Q: What stands out on the face of the target where this nanobody sits?

A: An acid. The target is a Dabb family protein from an unclassified Oceanispirochaeta, and the site has an aspartate at one edge with lysines close by, around a greasy, proline-rich stretch. A binder has to satisfy charge and grease together.

Q: Here are the two chains, each numbered sequentially from its first residue.
Target: MVRHIVLFSFNYPLDSNEVQELNSNFDKLPSLIPEVVKYAAGSNMSPENLEKGYQMCYVLDFKDAKDRDTYLVHPHHKAFVESAKPVLKDVLVFDFVPGEV
Starting nanobody: EVQLVESGGGLVQPGGSLRLSCAASGSVFNIKFTAWYRQAPGKGRELVAGIFADGSLEYADSVKGRFTISRDNAKNTLYLQMNSLRPEDTAVYYCAFLIFELETGEDYRYWGQGTLVTVSS

Co-folded model of the target and the binder:
């Protein structure tokens, strides 16, 4: 199991049409790319003010690193990335195998 | 919990037709995407056709104009009508439902066991 965590900071307000469209497109990737085993997404609700400007979190689980790599080069993922570039201010990506310290 | 059972596969000549069915049972609520995937020998699974929750459709370019996906919501049954079949369509066909699980707040994909389609001259 590989867990792929993505945090986005946007050039637009979270409730803008630009961000809403990006999130709609991201939400379709688990449907279009069968390697995605599980998916969850949400906006920050932490009260600690430690989010460092990141506003949305996306968590994707894959069977293994090969399936994660297949997702990263998938045509639908590439199309998403191209559409997201002008909307994104910053991206943080963190991948790990649950239970491996 | 969702169980999916595919049927309708078989041996068919090039140019022939088959209709696949996928019967869903269990907690079939909050469906985000229902789809057929296929896996040819030595290849990964690829999306063939899907229906999003809003009714919009997705087809692989290789099947456009030949395959039609449909769903009977009253029976929780997904169909794939396959016309003008070619040897390249030979694969195991899998039904899948992507469901939003309220208890976890996560999307999860359920798979059937697959049905074999062989197109041979």
């Amino acid at each position: 199991m590989v867990r792929h965590i993505v945090l986005f900071s946007f050039n637009y307000p979270l409730d803008s049409n630009e961000v809403q469209e990006l999130n709609s497109n991201f939400d379709k990737l688990p449907s279009l790319i069968p390697e995605v085993v599980k998916y969850a997404a949400g906006s920050n609700m932490s009260p600690e003010n430690l989010e460092k400007g990141y506003q949305m979190c996306y968590v994707l689980d894959f069977k293994d690193a090969k399936d994660r790599d297949t997702y990263l080069v998938h045509p639908h993922h590439k199309a998403f990335v191209e559409s997201a570039k002008p909307v994104l201010k910053d991206v943080l990506v963190f991948d790990f195998v649950p239970g491996e310290v | 919990e969702v169980q999916l059972v595919e049927s309708g596969g078989g041996l068919v000549q090039p140019g022939g037709s088959l209709r696949l069915s996928c019967a869903a049972s269990g907690s079939v609520f909050n469906i985000k995407f229902t789809a057929w995937y296929r896996q040819a020998p030595g290849k990964g699974r690829e999306l063939v056709a899907g229906i999003f929750a809003d009714g919009s459709l997705e087809y692989a370019d290789s099947v456009k104009g030949r395959f039609t996906i449909s769903r009977d919501n009253a029976k929780n049954t997904l169909y794939l009508q396959m016309n003008s079949l070619r040897p390249e369509d030979t694969a195991v066909y899998y039904c899948a439902f992507l469901i939003f699980e309220l208890e976890t707040g996560e999307d999860y994909r359920y798979w059937g066991q697959g049905t074999l389609v062989t197109v041979s001259s």

A: The aspartate is D27, on a helix with K28, P30, S31 and L32. A loop from I33 to V36 leads into a strand, V37 to A40. In the starting model, the binder's K32 forms a salt bridge with D27, its F52 packs against K28, S31 and L32, and its E106 pairs with K38. Everything here, structures and outcomes alike, is a computed estimate, not a measurement.

Q: The first round starts in CDR1 and CDR3 with F33M, D107N and Y108P. F33 packs against S31. D107 lies near D27, acid beside acid, and shares a backbone-to-backbone hydrogen bond with Y39. Y108 leans on K38. Would these edits damage the interface?

A: Yes, binding likely suffers, and badly. The model doesn't settle on a placement for this variant, so its new contacts can't be read. Proline's rigid ring may disturb CDR3, but the three edits aren't separated. The starting design remains the incumbent.

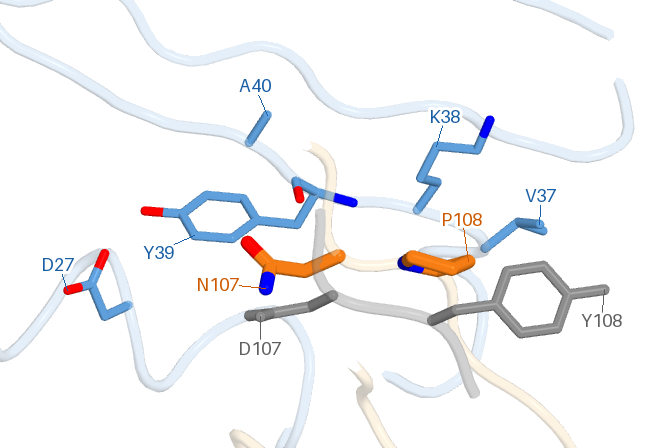
D107N and Y108P near target residues D27, V37, K38, Y39 and A40, with the old side chains in gray, the new ones in orange and the target in blue. Only one of the repeated predictions is pictured each time, with dashes for its possible hydrogen bonds; the text counts only contacts that most of the models share.

Q: The next round pairs F33Y with R109K. F33 touches S31, and the side chain of R109, late in CDR3, hydrogen-bonds to the backbone of P30 and V36. How would you describe the impact on binding?

A: Negligible, most likely. Y33 still packs on S31. K109 reaches the backbone of P30, I33 and V36, and its own backbone bonds to that of V37, while the binder's L98 loses its contacts with P30 and S31. The likely reason for the tie is that aromatic and positive character are both kept. The incumbent stays.

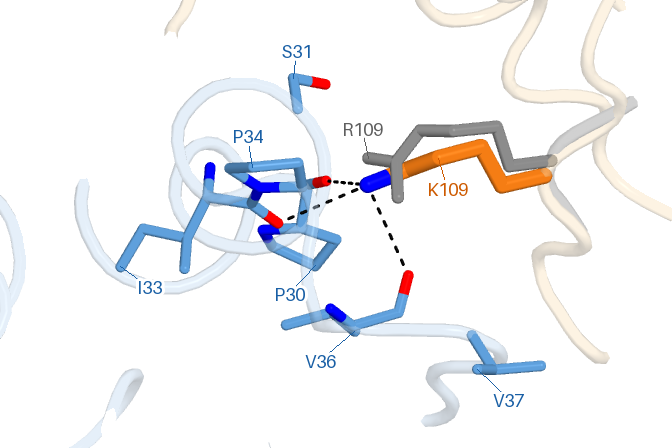
R109K beside target residues P30, S31, I33, P34, V36 and V37.

Q: Now D107V alone, at the CDR3 acid that sits near D27 and bonds to Y39 through its backbone. Is it predicted to strengthen or weaken binding?

A: Predicted to strengthen it, by a large margin. V107 keeps the backbone bond and the packing on Y39, and E106 now also packs on K38. Removing a negative charge that faced another is the likely reason. D107V is carried forward in the new incumbent.

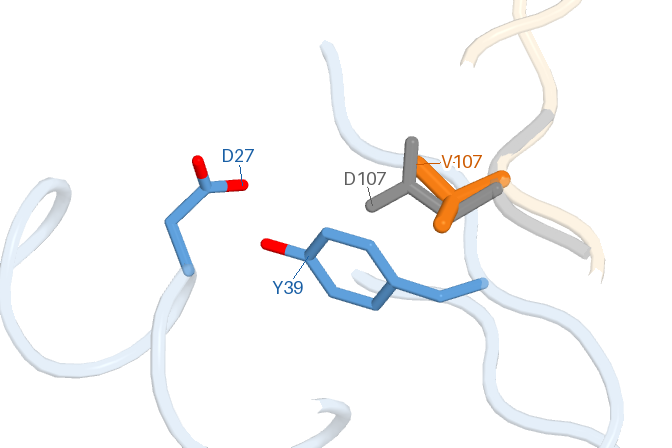
D107V beside target residues D27 and Y39.

Q: Next come K32N and G105I. K32 has no steady contact in this incumbent, although it pairs with D27 in the starting design. G105, in CDR3, only grazes A40. Are the edits expected to be affinity-enhancing or affinity-reducing?

A: Expected to be reducing, strongly. No reliable placement emerges, so contacts can't explain it. N32 gives up a positive charge that could serve D27, and I105 adds bulk where there was none; either could matter. The incumbent holds.

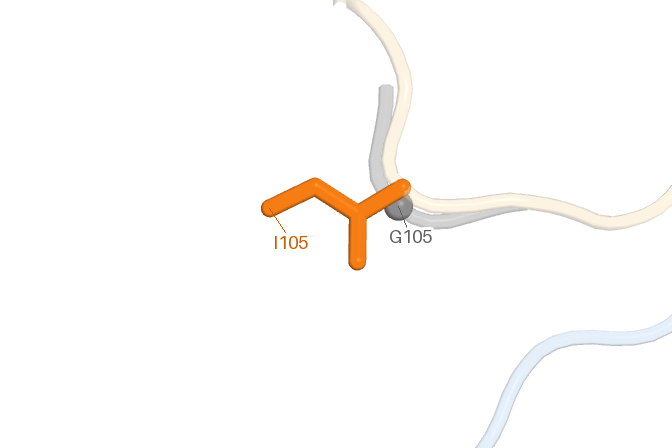
G105I in CDR3, with no target residue close enough to be drawn.

Q: G105D tests that glycine by itself, where the only contact is a light one with A40. Would it be considered an affinity-maturing change?

A: No, it is predicted to erode affinity, and by a lot. D105 grazes A40 just as the glycine did, and R109 even gains a hydrogen bond to the backbone of I33. The contacts don't explain the loss. The incumbent is unchanged.

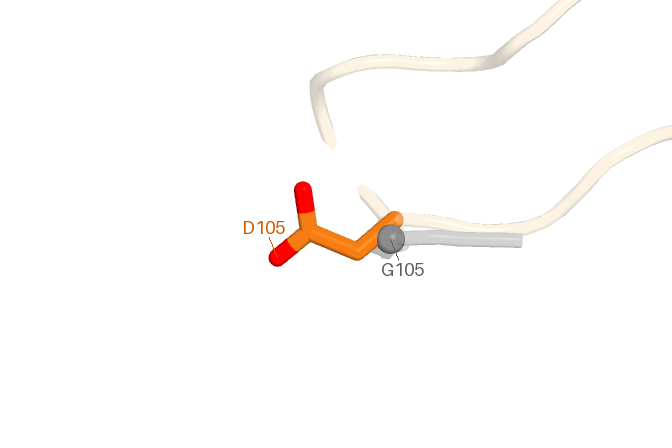
G105D in CDR3, with no target residue close enough to be drawn.

Q: This round combines F33Q, F52Y and G105Y. F33 packs on S31, F52 in CDR2 covers K28, S31 and L32, and G105 brushes A40. Do they help or hurt?

A: They hurt, the prediction says, and heavily. The variant has no dependable pose. Q33 swaps an aromatic ring for a polar chain, which may contribute, but the blame can't be divided among three edits. The incumbent stays.

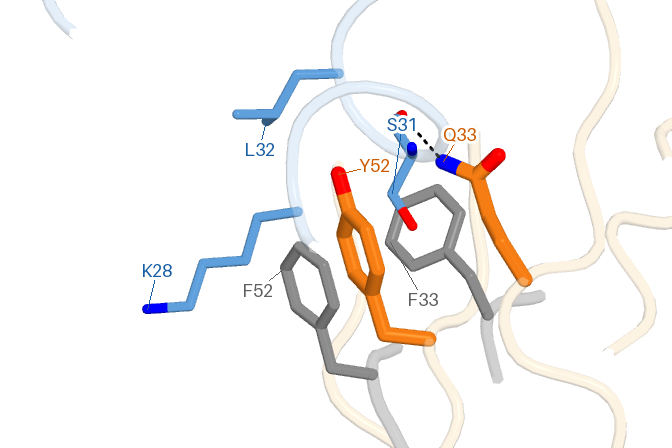
F33Q and F52Y near target residues K28, S31 and L32.

Q: Take F52L, L98P and Y108R together. F52 packs on K28, S31 and L32; L98, at the start of CDR3, on P30 and S31; Y108 on K38. Is the interface damaged?

A: Yes, binding likely suffers greatly. The pose is again too uncertain to read. One plausible cost is R108, which would put a positive charge near the positive K38, though the round doesn't isolate it. The incumbent is kept.

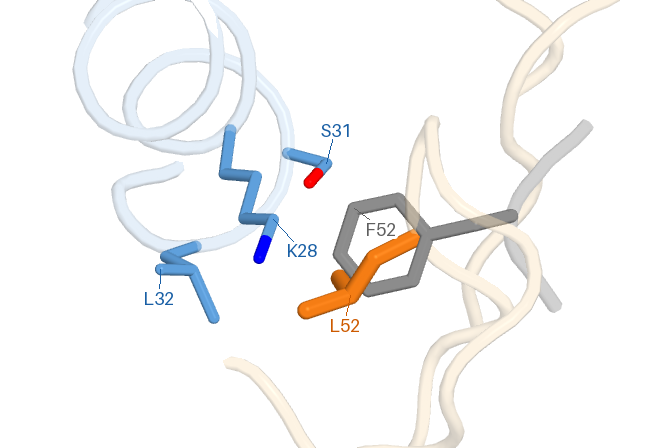
F52L near target residues K28, S31 and L32.

Q: L98R and E106I come next. L98 packs on P30 and S31, while E106 packs on K38 and forms a salt bridge with it. What is the likely impact?

A: Negative, most likely, and large. R98 keeps both contacts and adds a hydrogen bond to S31, but I106 only packs on K38. The lost salt bridge is a reasonable suspect, with the two edits untested apart. The incumbent doesn't change.

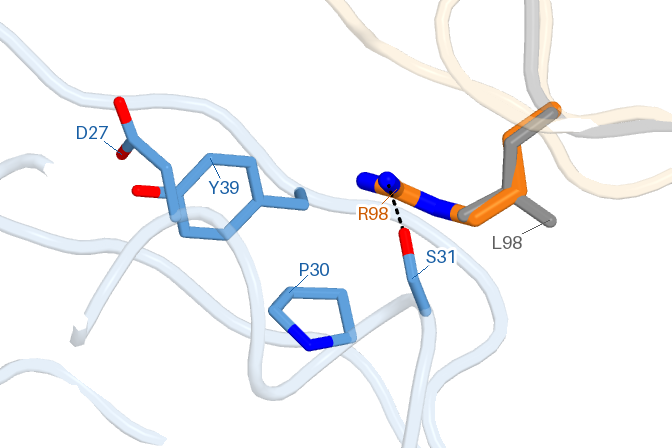
L98R near target residues D27, P30, S31 and Y39.

Q: Consider F52L, L98I and V107I, three swaps among greasy residues. F52 covers K28, S31 and L32, L98 packs on P30 and S31, and V107 packs on Y39 and bonds to its backbone. Is binding predicted to strengthen or weaken?

A: Predicted to weaken, by a wide margin. There is no trustworthy pose to compare. L52 loses the aromatic ring, a possible factor, but the edits are tied together. The incumbent survives.

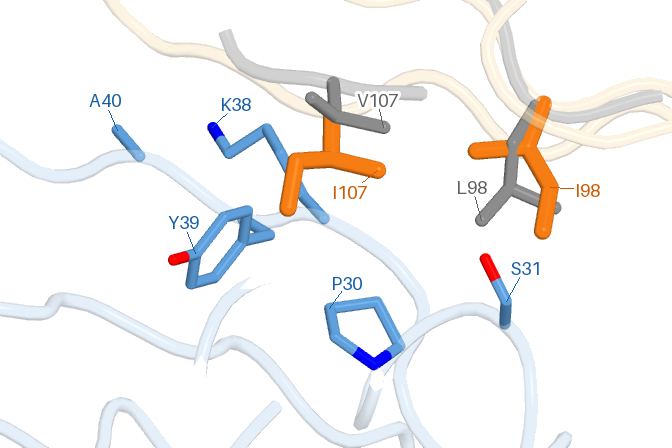
L98I and V107I laid onto the earlier design's pose, near target residues P30, S31, K38, Y39 and A40.

Q: Y108F removes just a hydroxyl from the tyrosine that packs on K38. Is it expected to be enhancing or reducing?

A: Expected to be reducing, to a large degree. F108 has no steady contact with the target, although R109 gains a hydrogen bond to the backbone of I33. Losing the contact with K38 is the likely cost. Y108 stays in the incumbent.

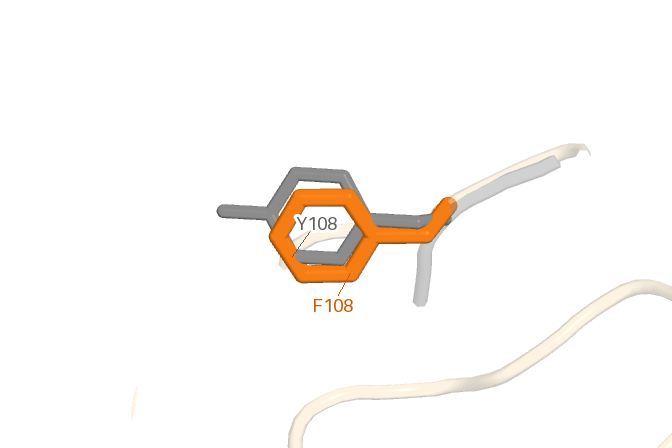
Y108F, with the old binder laid onto the new pose and no target residue close enough to be drawn.

Q: F52E puts an acid where a phenylalanine packs on K28, S31 and L32. Would that count as affinity-maturing?

A: No, affinity is predicted to erode sharply. E52 only brushes S31, with no salt bridge to K28, and the binder's L47 and E58 both lose L32. R109 picks up V37. A charged side chain probably can't replace the broad greasy contact. The incumbent keeps F52.

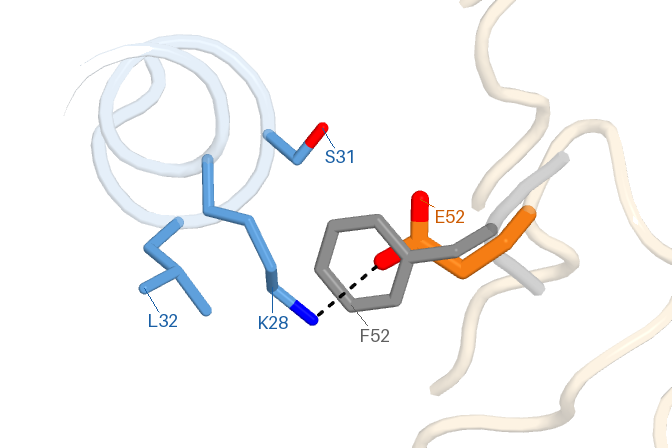
F52E near target residues K28, S31 and L32.

Q: Now F33Y, L98I and G105N. F33 packs on S31, L98 on P30 and S31, and G105 grazes A40. Help or hurt?

A: Hurt, by a large predicted margin. The pose is unreliable. F33Y was tolerated alongside R109K, so L98I or G105N may be the costlier part, but that is only an inference. The incumbent remains.

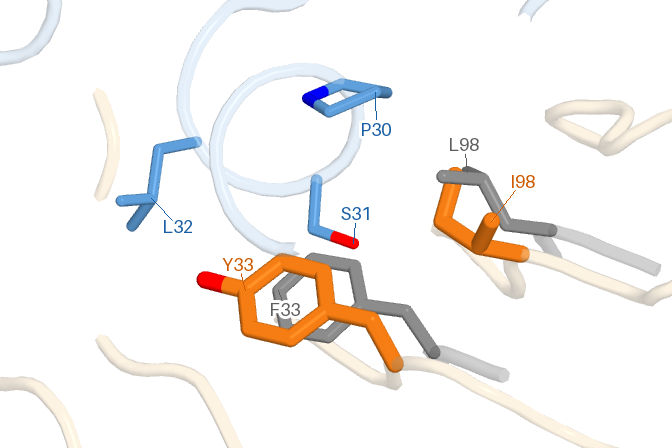
F33Y and L98I near target residues P30, S31 and L32.

Q: F33P and Y108F go in together, at the residues that pack on S31 and K38. Does this damage the interface?

A: Yes, binding likely suffers severely. The contacts can't be read with confidence. Y108F alone already carried a large predicted loss, so it may account for much of this one; what P33 adds is unknown. The incumbent stands.

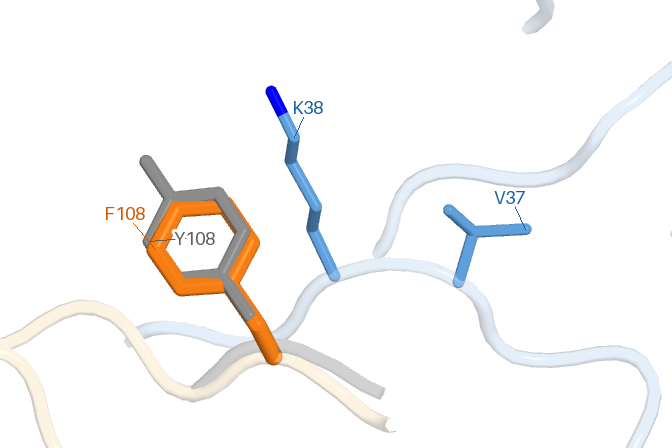
Y108F near target residues V37 and K38.

Q: Y108L and R109K are next. Y108 packs on K38. In the incumbent, R109 hydrogen-bonds through its side chain to the backbone of P30 and V36, packs on P34, and bonds to V37 backbone to backbone. What is the likely impact?

A: Positive, most likely, by a plain margin. L108 still packs on K38, unlike F108. K109 gives up the V37 bond and the P34 packing, but its side chain now reaches the backbone of P30, I33, P34 and V36. Those extra hydrogen bonds may be the gain, though the pair isn't split. Both edits join D107V in the new incumbent.

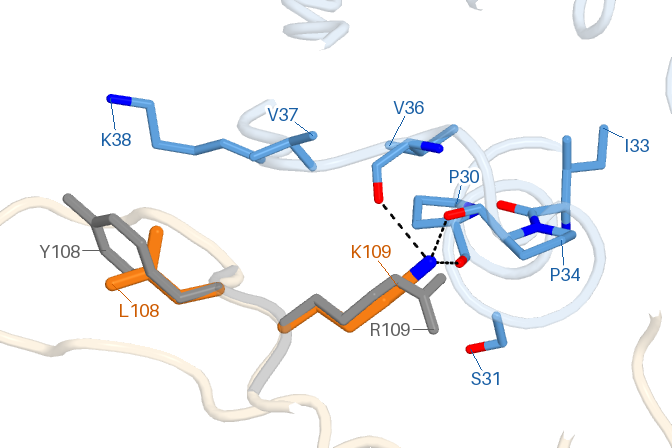
Y108L and R109K near target residues P30, S31, I33, P34, V36, V37 and K38.

Q: This round brings back L98R and E106I and adds V107D, which restores the original acid. L98 packs on P30 and S31, E106 packs on and pairs with K38, and V107 packs on Y39 and bonds to its backbone. Is binding predicted to strengthen or weaken?

A: Predicted to strengthen, plainly. R98 now forms a salt bridge with D27, hydrogen-bonds to its backbone and to S31, and packs on P30. K32 pairs with D27 too. I106 still packs on K38, and D107 keeps its Y39 contacts despite lying near D27. Two positive charges probably offset that clash. No single edit earns the credit, and the earlier failure of L98R with E106I came in a different background. All three edits are carried forward.

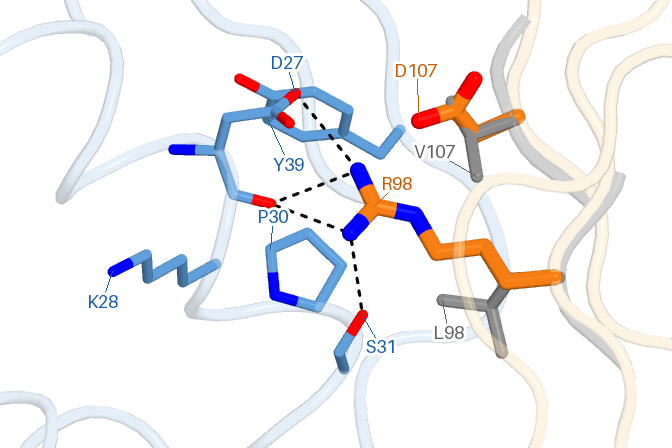
L98R and V107D near target residues D27, K28, P30, S31 and Y39.

Q: F29T and T34Q in CDR1 come with S56K in CDR2. None of the old residues has a steady contact with the target. Enhancing or reducing?

A: Expected to be neither. The new residues don't make steady contacts either, which fits a flat result. The incumbent stays as it is.

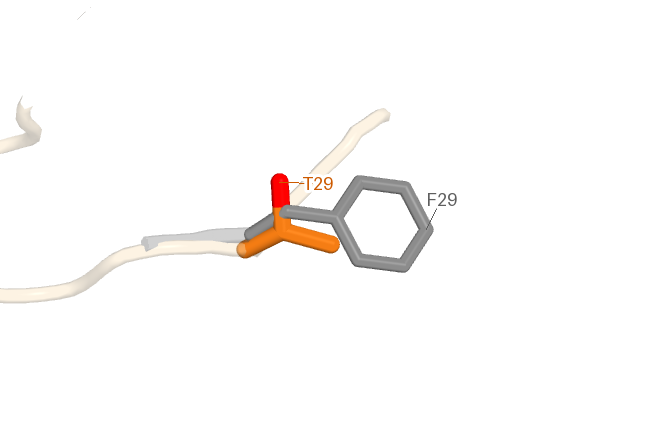
F29T in CDR1, with no target residue close enough to be drawn.

Q: G105L returns to the CDR3 glycine, which lightly touches Y39 and A40. Is it an affinity-maturing change?

A: No, it is predicted to erode affinity, by a large amount. L105 merely skims A40, while I106 gains packing there. As with G105D, the contacts don't account for the loss. G105 remains in the incumbent.

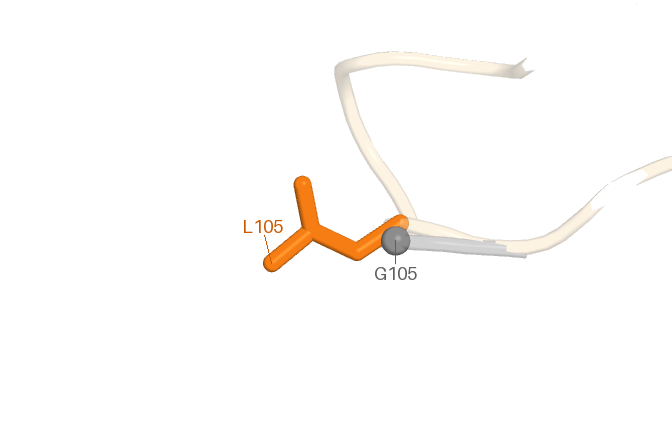
G105L in CDR3, with no target residue close enough to be drawn.

Q: R98Y, I106Q and D107I rework the centre of CDR3. R98 pairs with D27 and touches P30 and S31, I106 packs on K38, and D107 holds Y39. Help or hurt?

A: Hurt, and the predicted loss is large. No pose can be trusted. Y98 gives up the positive charge that answered D27, a likely contributor among three edits. The incumbent is retained.

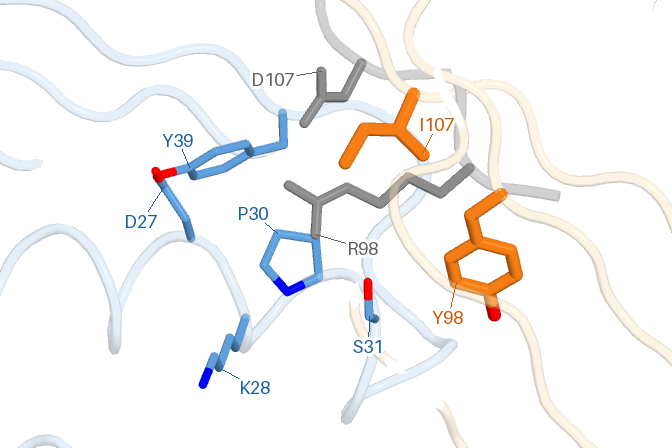
R98Y and D107I near target residues D27, K28, P30, S31 and Y39.

Q: F29T appears again, now with A53S in CDR2. Neither old residue steadily touches the target. Would the pair damage the interface?

A: No, binding likely holds at about the same level. T29 and S53 stay out of contact as well, so little changes at the interface. The incumbent is kept.

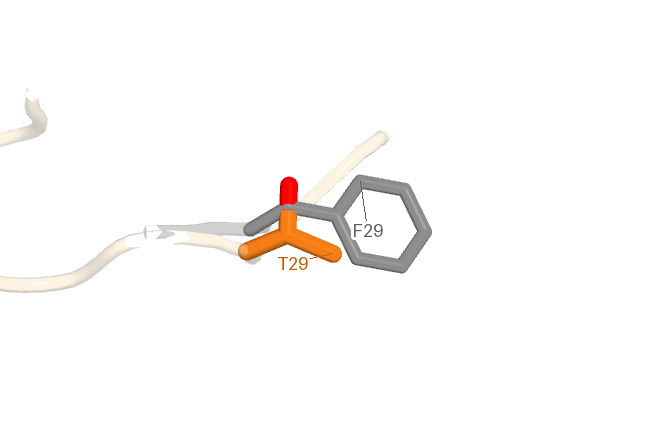
F29T in CDR1, with no target residue close enough to be drawn.

Q: So which design comes out on top?

A: The incumbent from the round of L98R, E106I and V107D. It differs from the start by L98R, E106I, Y108L and R109K, with D107 back in place, and is predicted to bind far better than the start.
Final nanobody: EVQLVESGGGLVQPGGSLRLSCAASGSVFNIKFTAWYRQAPGKGRELVAGIFADGSLEYADSVKGRFTISRDNAKNTLYLQMNSLRPEDTAVYYCAFRIFELETGIDLKYWGQGTLVTVSS

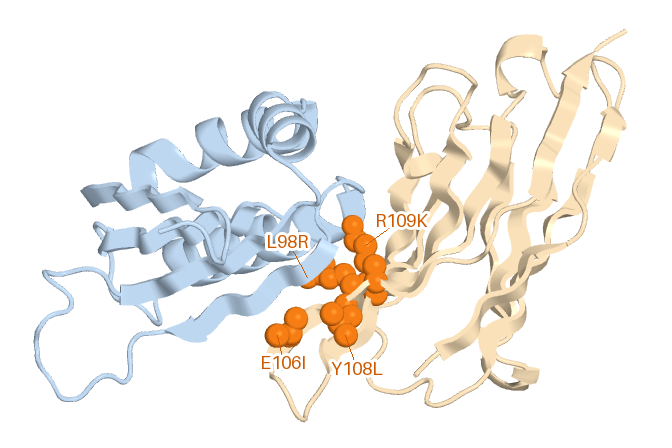
The whole final complex, with the target in pale blue, the binder in pale orange and the side chains that differ from the start as orange spheres.

Q: What does this target want from a binder?

A: The predictions favor positive charge facing D27, supplied by R98 and K32. L98R failed in one background and succeeded in another, so its value depends on its neighbors. At 107, valine beat aspartate in the starting design, yet aspartate works in the final one, where D27 has two positive partners.

Against K28, S31 and L32, they favor a large aromatic at 52: glutamate alone was costly, while leucine and tyrosine failed only in mixed rounds. At 33, phenylalanine packs on S31, and tyrosine looked tolerable in one pairing. Position 108 needs a side chain that stays on K38, as leucine does and phenylalanine didn't. At 106, isoleucine packs on K38 in the final design, though glutamate's salt bridge served earlier ones. At 109, a long positive side chain, lysine or arginine, suits the exposed backbone from P30 to V36.

Keep G105: aspartate and leucine each brought a large predicted loss alone, for reasons the contacts don't show. Avoid an acid at 52, and don't expect much from positions 29 and 53, which don't steadily touch the target.